Q: What surface of the target does this binder cover?

A: The edge and one face of a beta sheet in a GK1464-like domain-containing protein from Bacillales. The 85-residue minibinder pairs its fourth strand with the sheet's edge and lays its first helix across the face. All structures and binding outcomes here are computed predictions, not laboratory measurements.

Q: Here is the target: MDFISREAIIREMTESLPSMIDQYELEDIGVFEEEGEDDRYYFGFTIRKNGDVYMIHQPFKKNHEGKLAPIDSKWVIECDEGDSTGYNNLDDVFDYIKEGIKH

And the starting binder, our first baseline: NRVRPRRIELEDLPPGFSVILDLELHDNGDVKVVVSITYDEGGVERVRRAIFNLNMPEEGLPKTLRAIARDARKVVREIVERLNQ

The two are predicted to dock like this:
């Protein structure tokens, strides 16, 4: 429901990077944004952990002013074998990623 | 001066599609990647963009670029499927 600027979303995500790296023991992280079809827009992270690269995102809806609101609060994990959806928060995302990595 | 541009054009795309990765390599390890997918839809040129702001060591970049390129090819496939409906 709350429409916010692209810049505010990117700033908030960028500011969260140091704590995410520390909390989830990440090697590298990046922020991305991607145009979708129609009024869709995506914001997400590129993550490197234990040598593997993951991309995760949340879908946004763009209004006629170019501002953006989340469509839902769920994360999508983009993998080689296809997208995995329905993750309610980053803890759930990283729990999935941790289970996919064997030591 | 401290930004080194690089351009990568993906190959083996469907007719009428172009995917270009424009990289800005910074000495401090920051990398900006702009992905531009260009295609024709009903005689109108369309462009879809993604922007990646990365910070990583040199050894991580090739694998990350492969992941970005793979995702771009997936988007191309999705567009092709939509246009054929």
């Amino acid at each position: 429901m709350d429409f916010i600027s692209r810049e505010a979303i990117i700033r908030e995500m960028t500011e969260s990077l140091p704590s995410m790296i520390d909390q989830y023991e990440l090697e590298d992280i990046g922020v991305f944004e991607e145009e979708g079809e129609d009024d869709r827009y995506y914001f997400g992270f590129t993550i490197r952990k234990n040598g593997d690269v993951y991309m995760i995102h949340q879908p946004f809806k763009k209004n006629h002013e170019g501002k953006l609101a989340p469509i839902d609060s769920k994360w999508v994990i983009e993998c080689d074998e296809g997208d995995s959806t329905g993750y309610n928060n980053l803890d759930d995302v990283f729990d999935y990623i941790k289970e996919g990595i064997k030591h | 001066n401290r930004v080194r541009p690089r351009r990568i054009e993906l190959e083996d795309l469907p007719p009428g599609f172009s995917v270009i990765l424009d990289l800005e390599l910074h000495d401090n390890g920051d990398v900006k990647v702009v992905v531009s997918i260009t295609y024709d839809e009903g005689g109108v040129e369309r462009v879809r963009r993604a922007i990646f702001n990365l910070n990583m060591p040199e050894e991580g970049l090739p694998k990350t670029l492969r992941a970005i390129a793979r995702d771009a090819r997936k988007v191309v496939r999705e567009i092709v499927e939509r246009l054929n409906q």

After A67->V, does the binder hold the target more or less avidly?

A: More avidly, the prediction suggests. On the binder's helix, A67 touches target V53, while valine reaches target M55 as well. Binder F52 also gains contact with target T46. The extra methyl groups probably fill a hydrophobic gap, and this design becomes the baseline.

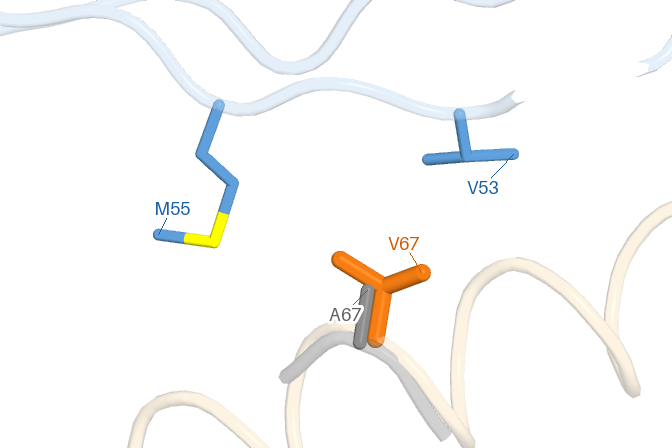
A67->V beside target V53 and M55, with the old side chain gray, the new one orange and target residues blue. Throughout, dashed lines are the polar contacts of just the one model drawn; the discussion ignores those that don't recur across predictions.

Q: Does F52->W improve binding, or is it a liability?

A: It's a predicted liability. From the pairing strand, F52 rests against target F32, T46 and M55. Tryptophan keeps F32 and M55 but loses T46, so its larger ring seems a poorer fit.

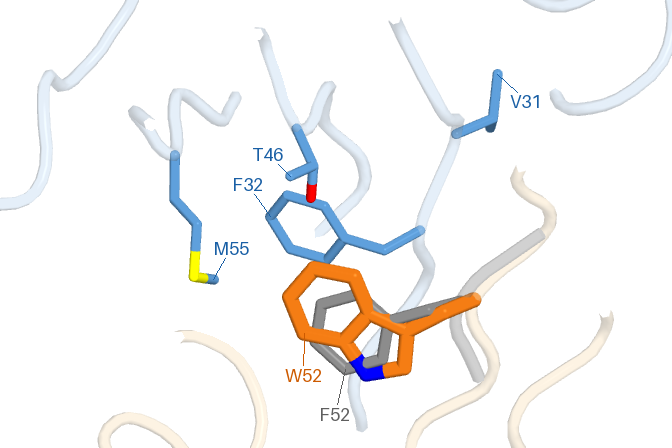
F52->W with target V31, F32, T46 and M55.

Q: Does a design with L54->Y and R70->P gain or lose affinity against the baseline?

A: It loses a great deal of predicted affinity. In the baseline, strand residue L54 meets target T46 and helix residue R70 forms a salt bridge with target D80. This design cannot be placed reliably. Proline may disrupt the helix and tyrosine may crowd the sheet, but their effects can't be separated.

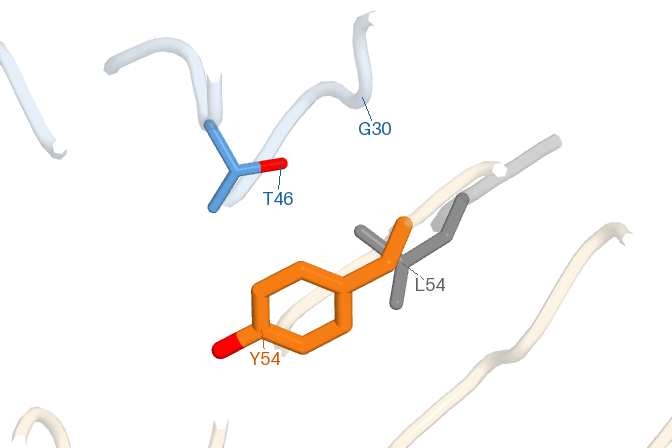
L54->Y, overlaid on the baseline pose, near target G30 and T46.

Q: With F52->M, is binding tighter or weaker?

A: Much weaker, as modelled. Methionine still touches target F32 but gives up T46 and M55. Being hydrophobic is apparently insufficient here, since a flexible chain lacks the ring's broad face.

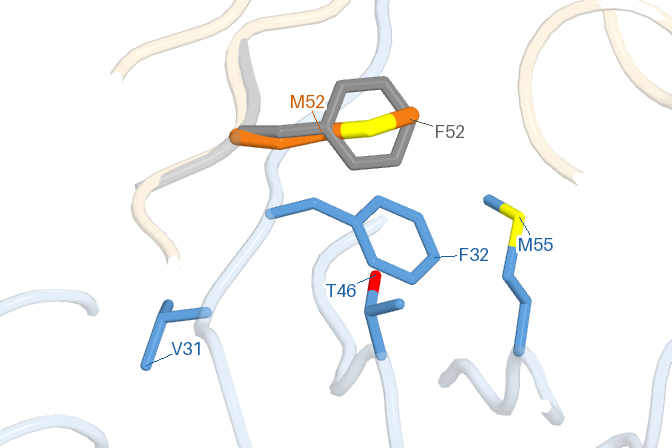
F52->M with target V31, F32, T46 and M55.

Q: Do N55->K and V67->Y together help or hurt?

A: They are predicted to hurt badly. On the strand, N55 only grazes target D28 and I29, whereas lysine lies against target L17. Y67 retains valine's partners, target V53 and M55. Elsewhere, binder R48 loses its salt bridge to target E37, binder R49 a hydrogen bond to target E35, and binder F52 its contact with target T46. The strand may be shifting, through either swap or both.

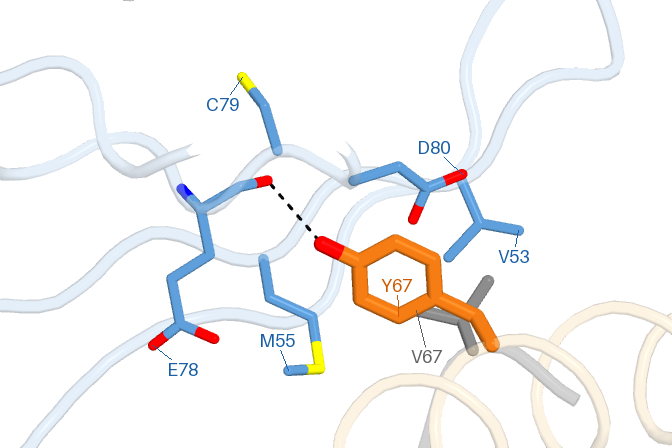
V67->Y with target V53, M55, E78, C79 and D80.

Q: Does T64->D raise or lower affinity?

A: It lowers computed affinity sharply. T64, on the helix, just brushes target V53, and with aspartate no dependable bound arrangement emerges. Holding a negative charge beside that hydrophobic residue, on a generally acidic surface, is probably costly.

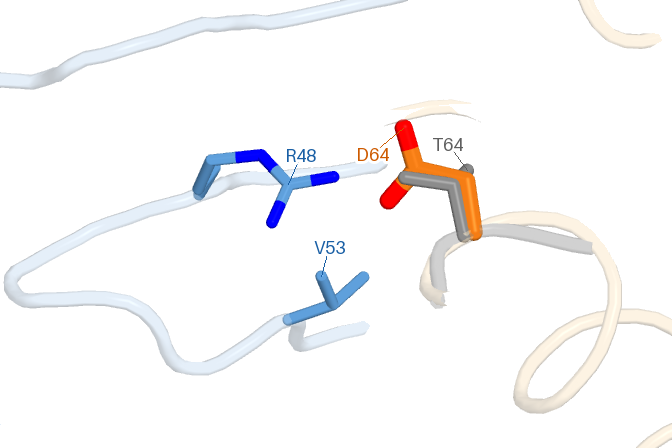
T64->D, overlaid on the baseline pose, near target R48 and V53.

Q: After T64->W, does the binder bind more or less avidly?

A: Apparently neither; predicted binding looks about unchanged. Tryptophan extends threonine's slight contact into packing against target T46, I47 and V53. However, binder M56 leaves target D28, and binder K63 loses its salt bridge to target D52. Gains and losses may cancel, and the baseline keeps T64.

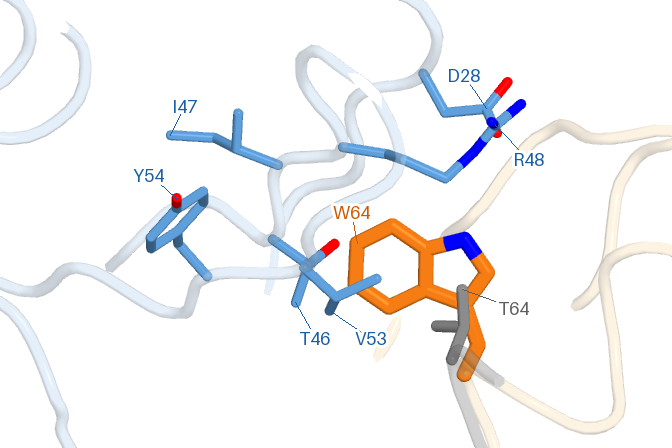
T64->W with target D28, T46, I47, R48, V53 and Y54.

Q: Is L54->I an improvement or a liability?

A: A serious liability, by the prediction. Leucine leans on target T46, while isoleucine meets target G30 instead, and binder F52 loses T46 too. Moving the branch point toward the backbone seems enough to spoil the local packing.

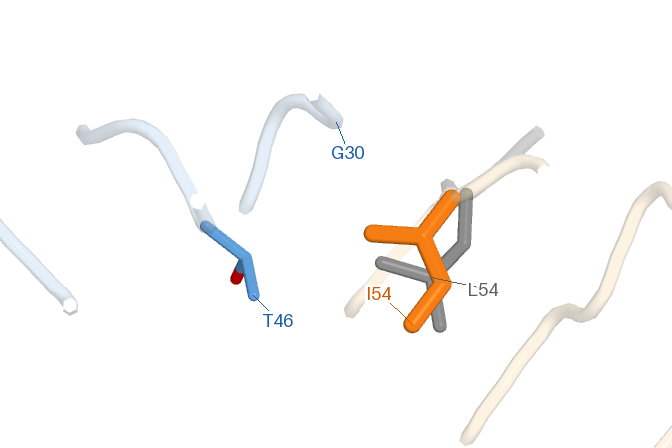
L54->I with target G30 and T46.

Q: Does the F52->D design gain or lose affinity?

A: It is expected to lose heavily. The ring's packing against target F32, T46 and M55 gives way to a complex too uncertain to interpret. Aspartate removes a large nonpolar surface and would probably bury a charge in its place.

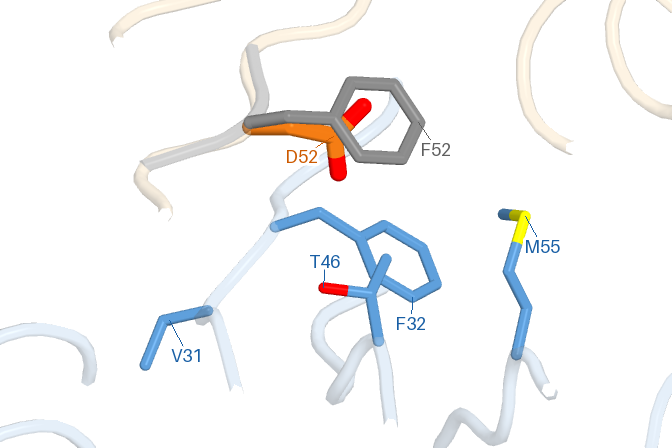
F52->D, overlaid on the baseline pose, with target V31, F32, T46 and M55.

Q: With M56->E and V67->A, is the hold stronger or weaker?

A: About the same, as computed. M56, on the strand, touches target D28. Glutamate stays there despite their like charges and adds a salt bridge to the target's R48. Returning to A67 gives up target M55, and binder F52 loses target T46. Since alanine alone fares worse than valine, E56 plausibly compensates. Neither swap is carried forward.

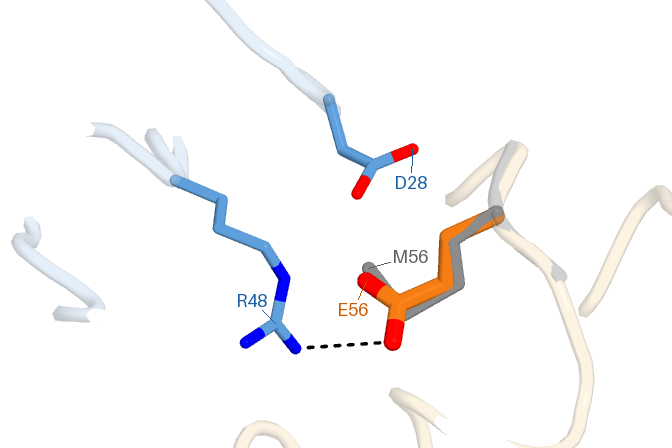
M56->E with target D28 and R48.

Q: Do F52->A and R70->I improve binding or impair it?

A: They greatly impair modelled binding. A52 only skims target V31 and F32, losing the ring's reach to T46 and M55. I70 hardly meets target D80 and cannot form arginine's salt bridge. Both packing and charge pairing suffer, so neither swap takes the blame alone.

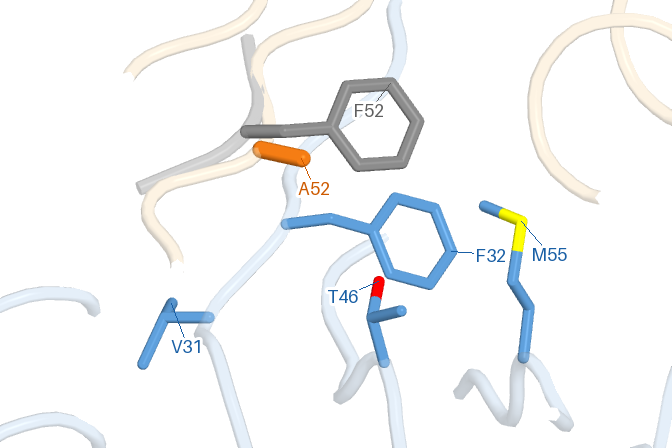
F52->A with target V31, F32, T46 and M55.

Q: Does affinity rise or fall with K63->Q?

A: Predicted affinity falls steeply. From the helix, K63 hydrogen-bonds to the backbone of target G51, pairs with the charge of target D52 and lies against target V53. Glutamine makes no consistent contact with the target, suggesting that lysine's reach and charge anchor this part of the helix.

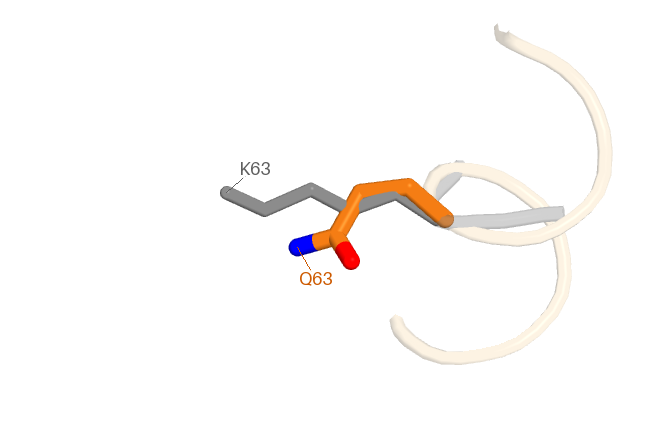
K63->Q, with the baseline binder overlaid on the new pose and no target residue near enough to draw.

Q: After R48->P in the binder, is binding more or less avid?

A: Far less avid, the prediction suggests. Binder R48 runs along target E35 and G36 and forms a salt bridge with E37. With proline, the binder finds no convincing placement. Proline lacks both the charge and a backbone NH, and it probably distorts the pairing strand.

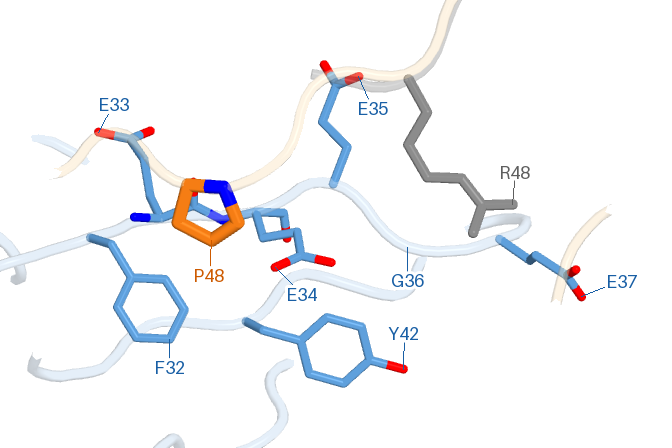
Binder R48->P, overlaid on the baseline pose, with target F32 through E37 and Y42.

Q: Are R49->V and V67->R a benefit or a burden?

A: A heavy burden on predicted binding. In the baseline, the backbone of strand residue R49 hydrogen-bonds with target E35, and V67 sits on target V53 and M55. How this design would dock is unclear. Valine can still make backbone bonds, so arginine on the hydrophobic patch is a plausible cause, but neither swap appears alone.

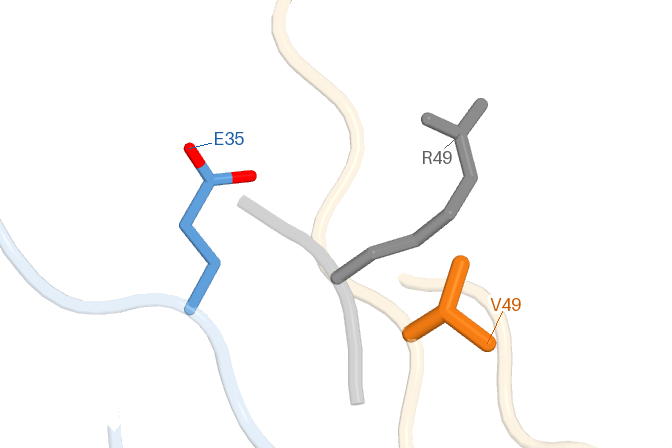
R49->V with target E35.

Q: Compared with the baseline, does I51->N gain or lose affinity?

A: It loses a lot, as modelled. I51 pairs backbone to backbone with target E33 and rests against it. Asparagine hydrogen-bonds to target E34 instead, and binder F52 loses target T46. Isoleucine favors strands much more than asparagine does, which may explain why a side-chain swap disturbs backbone pairing.

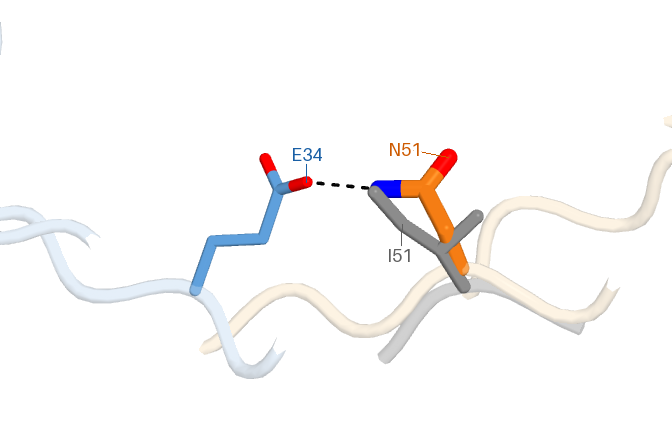
I51->N near target E34, with the baseline binder overlaid on the new pose.

Q: Does D71->R make binding tighter or looser?

A: Tighter, according to the prediction. On the helix, D71 touches target M55 but sits near the like charges of target E34 and E78. Arginine keeps M55 and forms salt bridges with both glutamates, presumably turning repulsion into attraction. Binder R70 trades its bridge to target D80 for one to E78 and a hydrogen bond to the C79 backbone, while binder T64 settles onto target V53. Binder F52 loses target T46, so that loss is not always decisive. The baseline now carries V67 and R71.

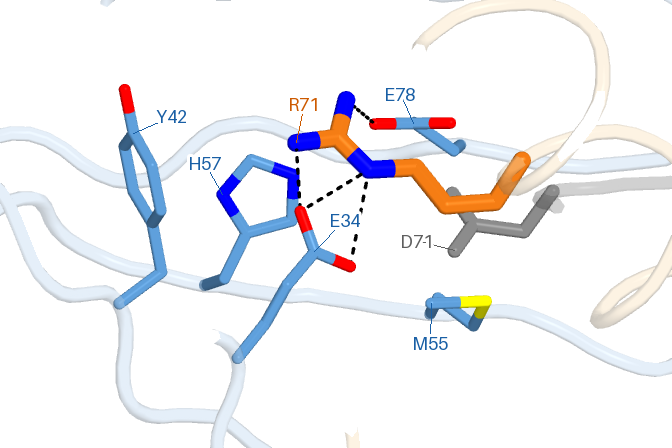
D71->R with target E34, Y42, M55, H57 and E78.

Q: Does R71->A help binding, or is it a liability?

A: It's a liability, as computed. Alanine still touches target M55, but the bridges to target E34 and E78 disappear, as does binder R70's bridge to E78. The positive charge therefore seems to contribute beyond simply removing aspartate. R71 stays.

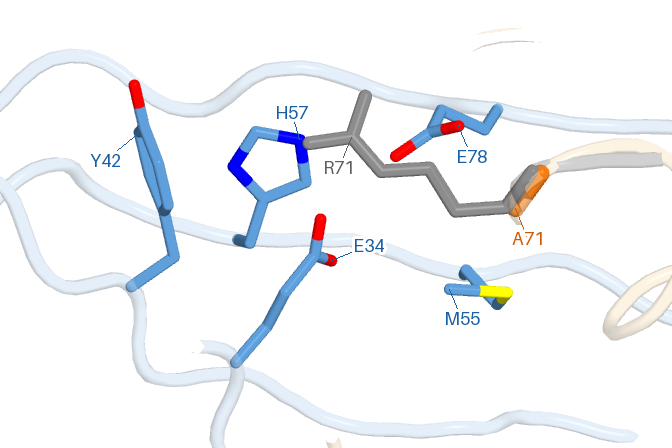
R71->A with target E34, Y42, M55, H57 and E78.

Q: Does a design with N53->Y and G60->R gain or lose affinity?

A: It gains predicted affinity. On the strand, Y53 keeps asparagine's backbone bond to target V31, packs against target I10, V31 and E33, and hydrogen-bonds to E33. On the helix, G60 scarcely reaches the target's R48. R60 lies against it despite their like charges, bonds to it through the backbone, and forms salt bridges with target E27 and D28.

Binder T64 also shifts from target V53 to a hydrogen bond with target R48, binder F52 regains target T46, and binder R70 moves its bridge from target E78 back to D80. Either swap or both could be responsible, and both join the baseline.

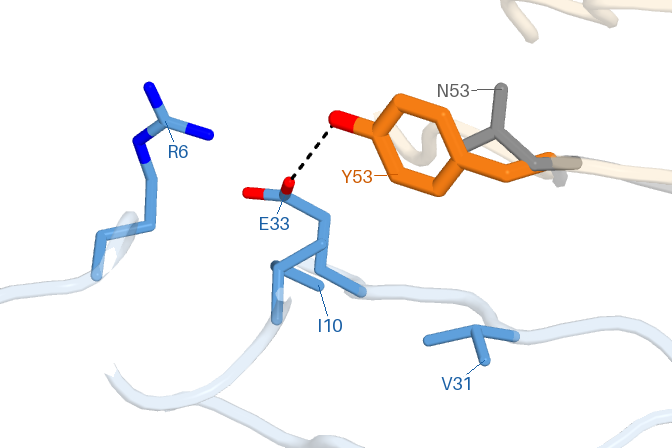
N53->Y with target R6, I10, V31 and E33.

Q: Which design comes out best overall?

A: The one carrying N53->Y, G60->R, A67->V and D71->R. It is predicted to bind far better than the start, with a confidently modelled interface.

Its sequence is: NRVRPRRIELEDLPPGFSVILDLELHDNGDVKVVVSITYDEGGVERVRRAIFYLNMPEERLPKTLRVIARRARKVVREIVERLNQ

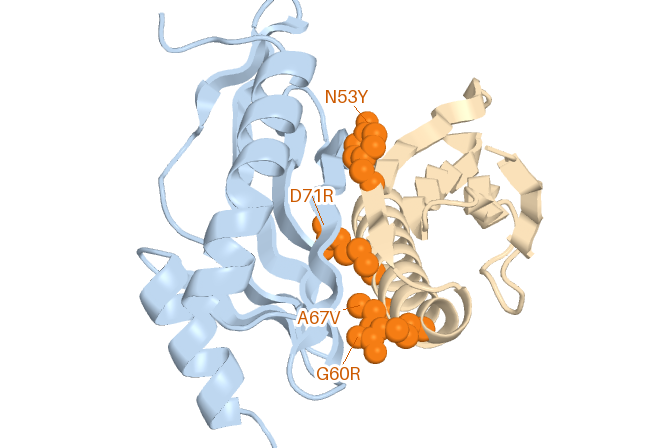
The whole final complex, with the target pale blue, the binder pale orange and side chains that differ from the start as orange spheres.

Q: What does this target want from a binder?

A: The predictions favor an intact strand pairing, with binder R49, I51 and Y53 bonded through their backbones to target E35, E33 and V31. Beside it, they favor a closely fitted hydrophobic core over target F32, T46, V53 and M55, made of phenylalanine at binder position 52, leucine at 54 and valine at 67. Shape appears to matter, since even tryptophan or methionine at 52 and isoleucine at 54 fare worse.

Around that core, they favor long, positive side chains facing the target's acids: binder R48 at target E37, K63 at target D52, and R71 at target E34 and E78. Binder Y53 and R60 are favored as a pair, adding aromatic packing and salt bridges. They argue against aspartate at binder positions 52, 64 and 71, against poor strand formers such as proline at 48 or asparagine at 51, and against removing the positive charge at 63 or 71.